Substitutions in a nanobody modelled against a DUF371 domain-containing protein

Target, an archaeal DUF371 domain-containing protein: MEFVIHAKGHENVRALHKTTLEITKETYLTPRGDCIIGVSADKSMQDFPEEFKEKIRKSKRIIVEIEVEGIKDVVIGRGDERLILSHPTDIVIRKSDFICPRTLMIKANKGAKDINREIVEKLKNGANLTFRIIVE

Starting nanobody (both chains numbered sequentially): EVQLVESGGGLVQAGGSLGLSCSASGLTYRIIIAGWYRQAPGKQREFVARITSEGSTRYADTVKGRFTISRDNAKNTVYLQMNSLKPEDTAVYYCSSWTEDSRQYWGQGTLVTVSS

The predicted pose of the binder on its target:
Amino acid sequence: MEFVIHAKGHENVRALHKTTLEITKETYLTPRGDCIIGVSADKSMQDFPEEFKEKIRKSKRIIVEIEVEGIKDVVIGRGDERLILSHPTDIVIRKSDFICPRTLMIKANKGAKDINREIVEKLKNGANLTFRIIVE
Amino acid sequence: EVQLVESGGGLVQAGGSLGLSCSASGLTYRIIIAGWYRQAPGKQREFVARITSEGSTRYADTVKGRFTISRDNAKNTVYLQMNSLKPEDTAVYYCSSWTEDSRQYWGQGTLVTVSS
């Protein structure tokens, strides 16, 4: 089961946060938002079908494919029955096990700092981003 | 050291079929995504197909219904069956795989030429 979100880069994308990675529907980004790799997302977790939310919560492996201008990176994490999956704008991948309304998945193997720097450079130039969530 | 080796490329007439394979060796971590890209002369490399370790597939629109990706997890091998080939399918085909630690590996490529 897959869900696709389209977002955009921003000149202030830094992608330096060690333990989290974020996309948001918000259009605004300052350099302090160093976990954010994409803004102006077309969807949020409010757009998830209820069946998809349940599959996330029960999944031991969630795969996120991040693609920018033909270059792909992959983040792997897990779900948890406590995931809320309700935030209207923000989607956060966490290397920790911290859960809040923004949290998509926990125990991820990458934060923003781990994302391919070629992708990050393209995002600083405003490139389009595809954020594909695969739950198995 | 991880190595991906493609095989099965060659010359085939339009309307024909060809099977590609990609064998992985030197793995420390399990492959969780395996796939194929292609690059025609003078063009950017493009996505063709990928399969996850659980069997979830995705295809480029240009190959849907003609190409089938499959895998043999025991052999660490991914296959691309290409049917109803067109001259536009002429390209170097690259295998690419992602391991559980989210590292990506590439093969050297195999040339597929589809003649009219």

All structures and binding effects below were predicted from computer models of the interface, and none was measured.

1. S56→N, in the binder's CDR2, was predicted to favor complex formation. The serine had hydrogen-bonded to target E2, on a strand, whereas the asparagine bonded to E136, the target's last residue. The slightly longer amide may have been better placed to donate to this acidic partner. This variant became the template, the design on which further substitutions were made.

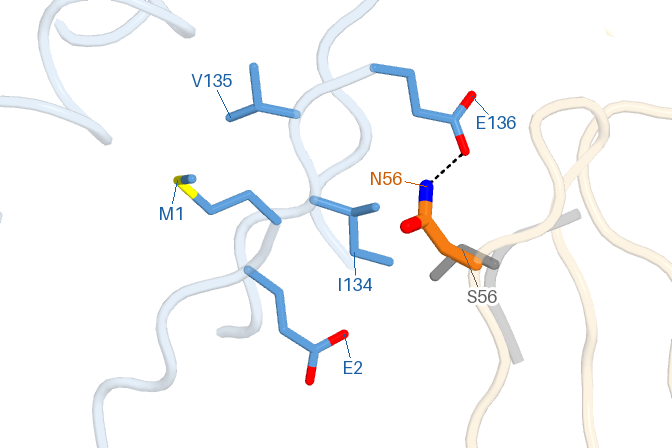
S56→N near target E2, I134 and E136, with the old side chain in gray, the new one in orange and target residues in blue. These views use one predicted model apiece and draw its polar contacts as dashes; the text goes by what most predictions agree on, which may be fewer bonds.

2. R50→K in CDR2 with S102→A in CDR3 appeared highly detrimental to predicted binding, and no reliable complex was obtained. Binder R50 had formed salt bridges with target E2 and E65, while S102 had hydrogen-bonded to target N109 and the V74 backbone. Lysine keeps the charge but lacks arginine's broad guanidinium group, and alanine has no hydroxyl. Either change could have been responsible.

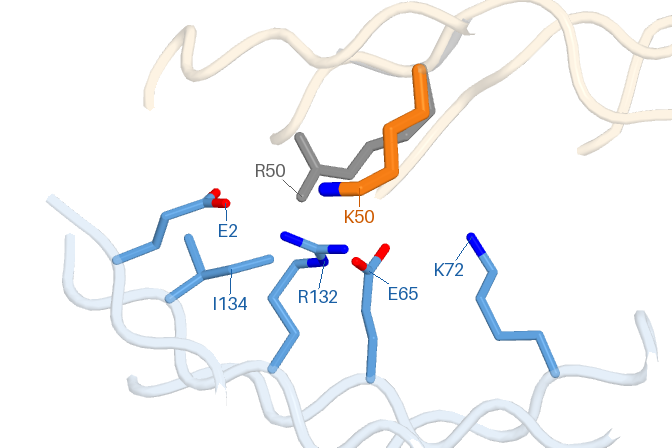
R50→K, laid onto the template's pose, near target E2, E65, K72 and R132.

3. After I33→F in CDR1, the binder was expected to hold the target far more loosely than the template did. The isoleucine had rested against target strand residues E65 and V74. With phenylalanine the model settled on no dependable arrangement, so the contacts could not explain the loss.

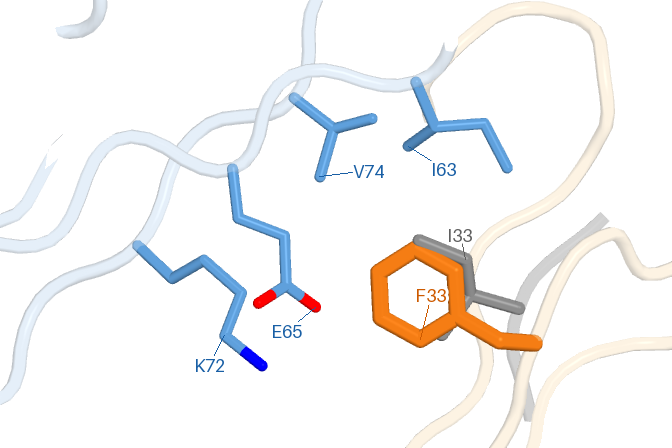
I33→F beside target I63, E65, K72 and V74.

4. The variant combining I33→L with N56→S was judged worse than the template in predicted binding. Leucine kept the contact with target E65 but not V74, and the restored serine returned from target E136 to E2. Binder Y37 gained a hydrogen bond to target K72, while binder R58 lost its salt bridge to target E67. Undoing the earlier gain at position 56 might alone account for the decline, so the effect of leucine remained uncertain.

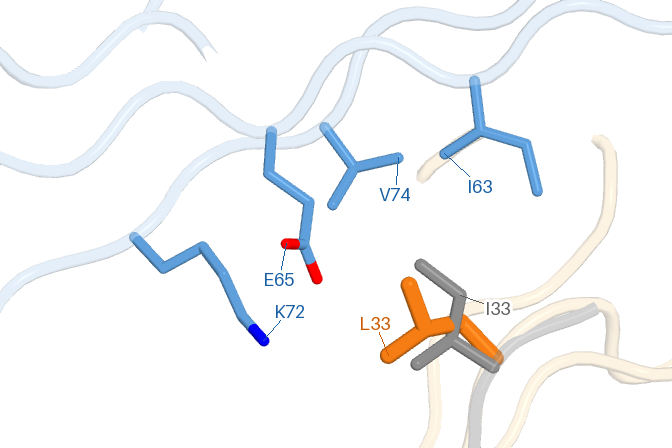
I33→L beside target E65, K72 and V74.

5. N56→Y seemed to hurt binding in the model. The tyrosine lay against target E136 without making asparagine's hydrogen bond, and binder T52 no longer packed against that glutamate. A compact polar group apparently suited this acidic residue better than a bulky ring.

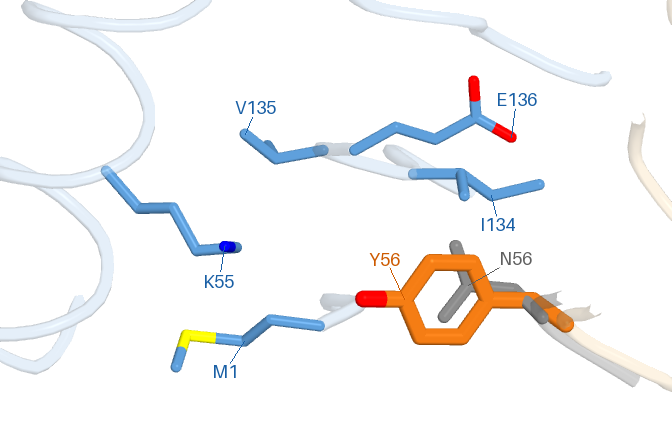
N56→Y near target M1, I134 and E136.

6. Modelled with the target, the variant carrying I32→R in CDR1 and R50→T was seemingly a much weaker binder and had no well-defined position. Binder I32 had contacted target R61, I63 and I76, so an arginine there would bring positive charge to a partly hydrophobic, partly basic patch. Threonine at 50 could not replace the salt bridges to target E2 and E65. Both were plausible causes, and they were not separated.

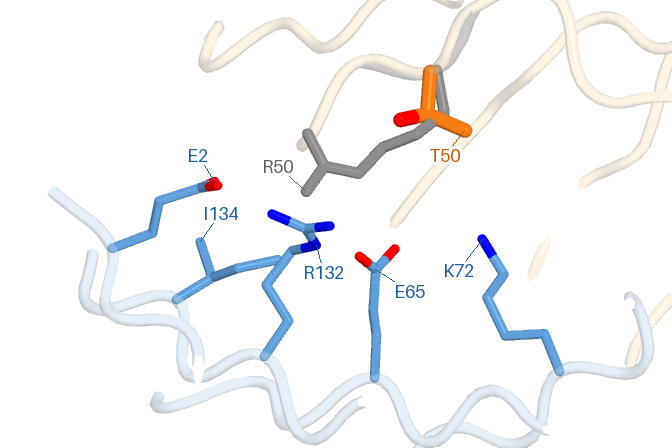
R50→T, superimposed on the template's pose, near target E2, E65 and R132.

7. E100→Y, in CDR3, likely disfavored complex formation in the model. The backbone hydrogen bond to target N109 survived, but a salt bridge with target loop residue R61 gave way to packing against I76. Binder S102 also lost its backbone bond to target K110. The new nonpolar contact apparently did not make up for these polar ones.

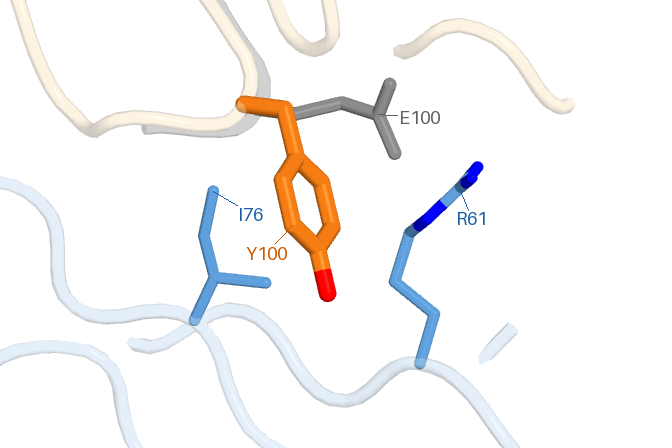
E100→Y near target R61 and I76.

8. R58→W, in CDR2, appeared strongly detrimental to computed binding and left the binder's placement unresolved. The arginine had paired with target E67 and lain against target R132 despite their like charges. Tryptophan removed the positive charge and put a rigid ring system on a highly charged stretch of strand, which may explain the loss.

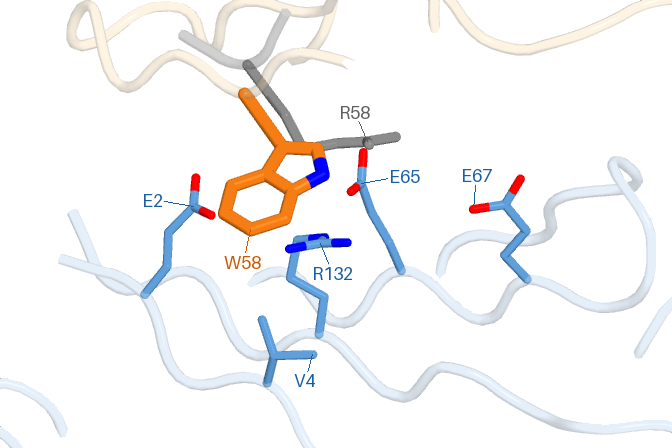
R58→W near target E65, E67 and R132.

9. After T52→D in CDR2 and T99→L in CDR3, the binder was predicted to grip the target much more loosely, and no credible complex emerged. Binder T52 had hydrogen-bonded to and packed against target E136, while T99 had only grazed target I76. Repulsion between the new aspartate and E136 was the more obvious explanation, but an effect of the leucine could not be excluded.

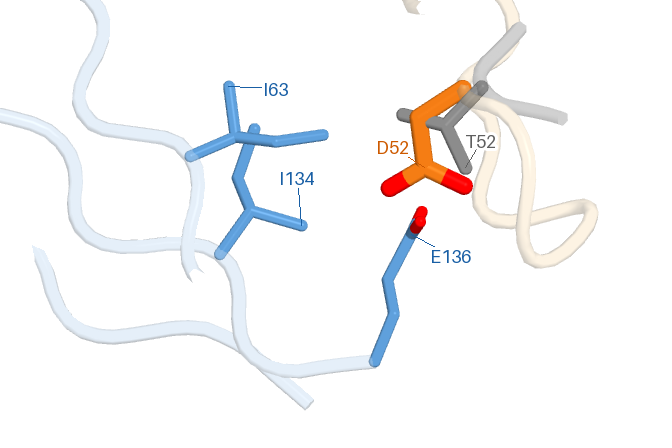
T52→D, placed on the template's pose, near target I63, I134 and E136.

10. The R58→K, S102→F variant was judged far worse than the template in predicted binding, with no trustworthy binding mode. Lysine retained the charge needed for target E67 but shortened the reach. Phenylalanine put a large ring where the serine had fitted among target V74, N109 and K110. Crowding at 102 was plausible, although neither substitution was tested alone.

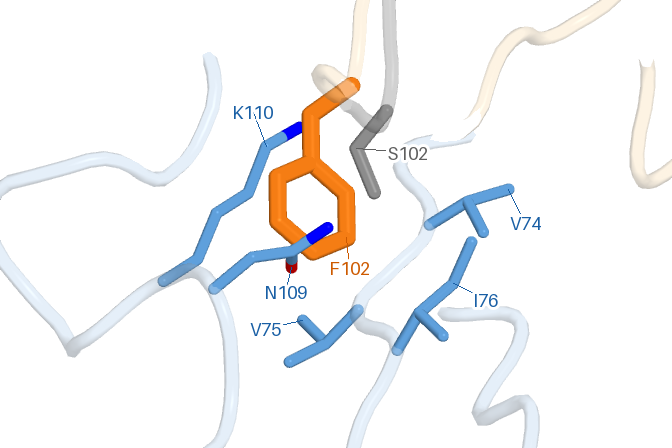
S102→F, laid onto the template's pose, near target V74, N109 and K110.

11. W98→N, in CDR3, seemed to hurt modelled binding severely. The tryptophan had covered target K72, D73 and V74 along a strand, whereas asparagine reached only V74. Binder E100 also lost its backbone hydrogen bond to target N109. The broad indole probably both buried this surface and steadied the neighboring part of the loop.

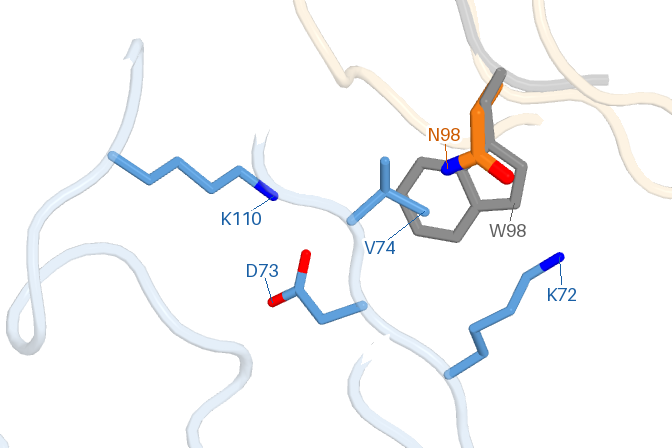
W98→N beside target K72, D73 and V74.

12. In the modelled complex, the I32→P variant was seemingly a weaker binder. Proline still touched target I76 but lost isoleucine's contacts with R61 and I63. Its compact ring presumably covered less of the patch, and it may also have constrained the CDR1 backbone.

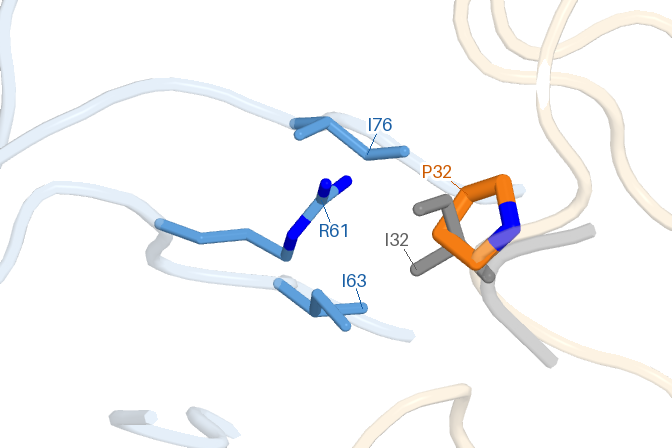
I32→P near target R61, I63 and I76.

13. S102→G was predicted to favor complex formation. Glycine gave up the serine's hydrogen bonds to target V74 and N109 and its packing against K110, keeping only the backbone bond to K110. Elsewhere, binder R58 gained a salt bridge with target E65. The local contacts did not explain the improvement, though a more flexible CDR3 may have let the binder settle better. The serine hydroxyl was evidently dispensable, and this variant became the template.

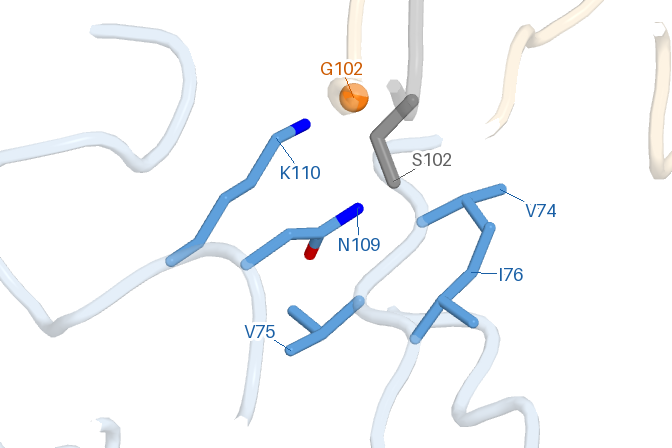
S102→G near target V74, N109 and K110.

14. R58→N appeared detrimental to predicted binding. In the new template the arginine bridged target E65 and E67 and lay against R132, while asparagine merely brushed K72. A new contact between binder framework residue F47 and target K72 did not compensate. As with tryptophan, removing the long cationic side chain seemed to cost more than was gained by relieving repulsion from target K72 and R132.

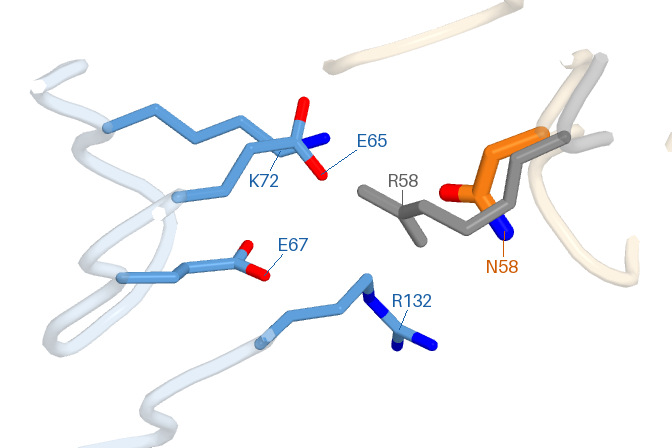
R58→N near target E65, E67, K72 and R132.

15. After I33→F, now made alongside G102, the binder was expected to hold the target about as tightly as the template did. The ring kept isoleucine's contacts with target I63, E65 and V74 and added K72, and binder R50 gained a salt bridge with target E2. The template was retained. The same substitution had fared very badly alongside S102, so that result probably reflected context or model uncertainty rather than a simple lack of room for a ring.

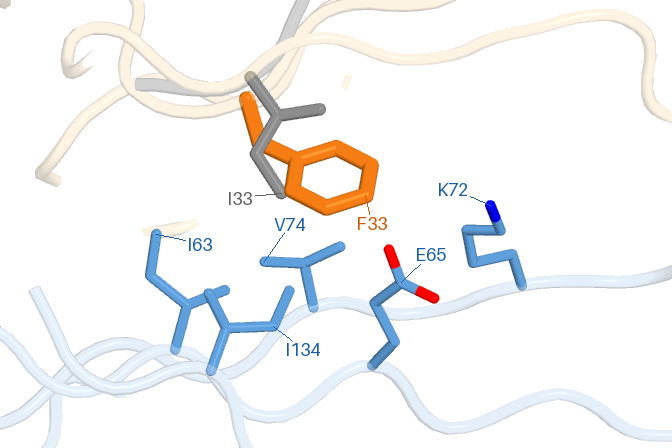
I33→F in the G102 background, beside target I63, E65, K72 and V74.

16. The variant with I33→Y and the CDR2 substitution T57→I was judged better than the template in predicted binding. Tyrosine packed against the same target residues as phenylalanine and also hydrogen-bonded to E65 and K72. Binder position 57 made no persistent target contact before or after. Binder R50 gained a salt bridge to target E2 and N56 a contact with target I134, while R58 lost its pairing with target E67. The tyrosine hydroxyl, able to both donate and accept hydrogen bonds, offered a plausible explanation, but an indirect contribution from I57 was not excluded. Both substitutions were carried forward.

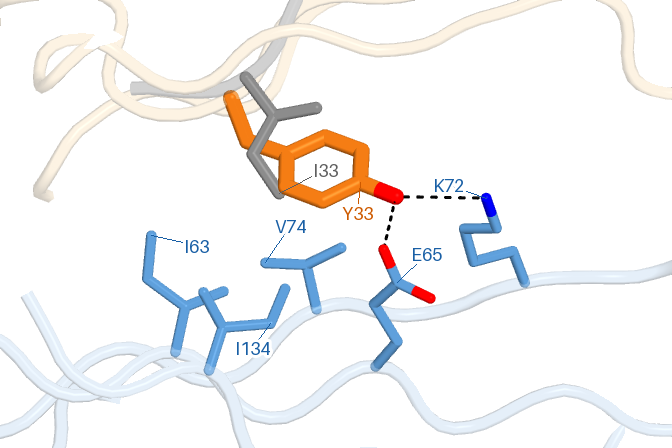
I33→Y beside target I63, E65, K72 and V74.

17. W98→L seemed very harmful to binding in the model. The tryptophan had spanned target K72, D73 and V74 and hydrogen-bonded to D73, but leucine contacted I76 instead. Binder I32 and T52 lost target I63, and Y33 stopped packing against target K72, while framework residues Q44 and F47 picked up contacts along target G70 to K72. This suggested that the whole binder had shifted. Neither a small polar nor an aliphatic side chain had been able to stand in for the indole.

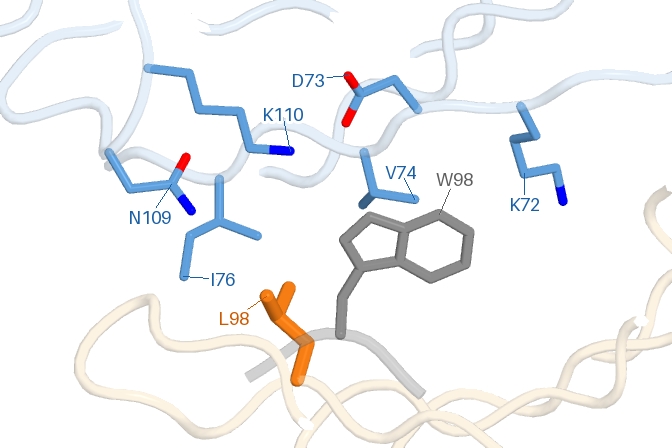
W98→L near target K72, D73, V74 and I76.

18. Modelled with the target, the CDR2 variant E54→W was seemingly no different as a binder. The glutamate had formed a salt bridge with target R61 and touched E136, whereas tryptophan spread over target R61 to I63 and I134 to E136. However, binder I32 lost its contacts with target R61 and I63, and T52 its hydrogen bond to target E136. Gains and losses apparently cancelled, and the template was retained.

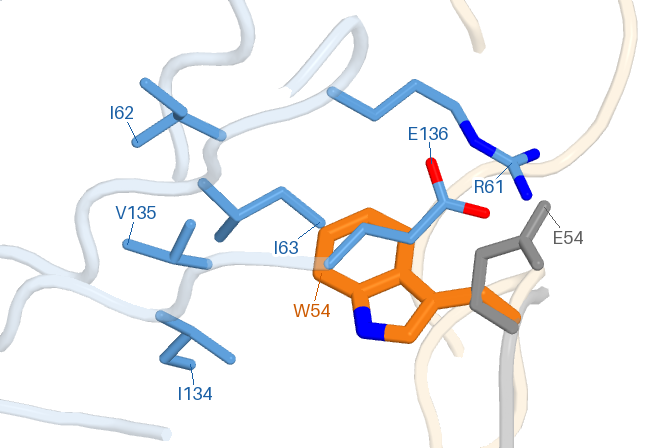
E54→W near target R61, I63, I134 and E136.

The best design overall was variant 16, carrying I33→Y, S56→N, T57→I and S102→G. It had a confidently modelled interface and was predicted to bind far better than the starting nanobody.

Final sequence: EVQLVESGGGLVQAGGSLGLSCSASGLTYRIIYAGWYRQAPGKQREFVARITSEGNIRYADTVKGRFTISRDNAKNTVYLQMNSLKPEDTAVYYCSSWTEDGRQYWGQGTLVTVSS

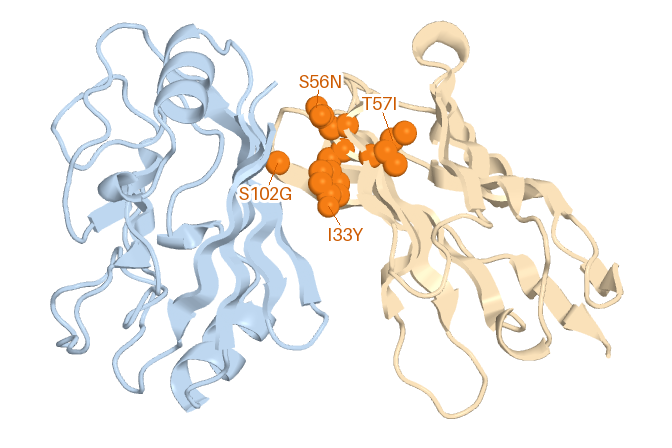
The final complex, with the target in pale blue, the binder in pale orange and side chains that differ from the start as orange spheres.

The predictions favored a binder that covered the target's hydrophobic strand residues I63, V74 and I76 while meeting the charges around them. Tryptophan at binder position 98, lying over target K72 to V74, was the clearest requirement. Isoleucine suited position 32, against target I63 and I76. The best design had tyrosine at 33, combining packing with hydrogen bonds to target E65 and K72, although its benefit was seen only together with I57.

In CDR2, the models favored arginine at 58 facing the target's E65 and E67. They also supported keeping R50 against target E2 and E65, and T52 against target E136, though these positions were changed only in paired substitutions. Asparagine was preferred at 56, as a compact donor to target E136, while position 54 accepted either glutamate or tryptophan. In CDR3, glutamate was preferred to tyrosine at 100 and glycine to serine at 102, where the binder's backbone bonded to target N109 and K110.

The predictions argued against smaller side chains at binder position 98, neutral ones at 58, proline at 32 and tyrosine at 56, and less certainly against an acid at 52 or a bulky ring at 102. Extra contact area gave no predicted advantage when it displaced existing interactions.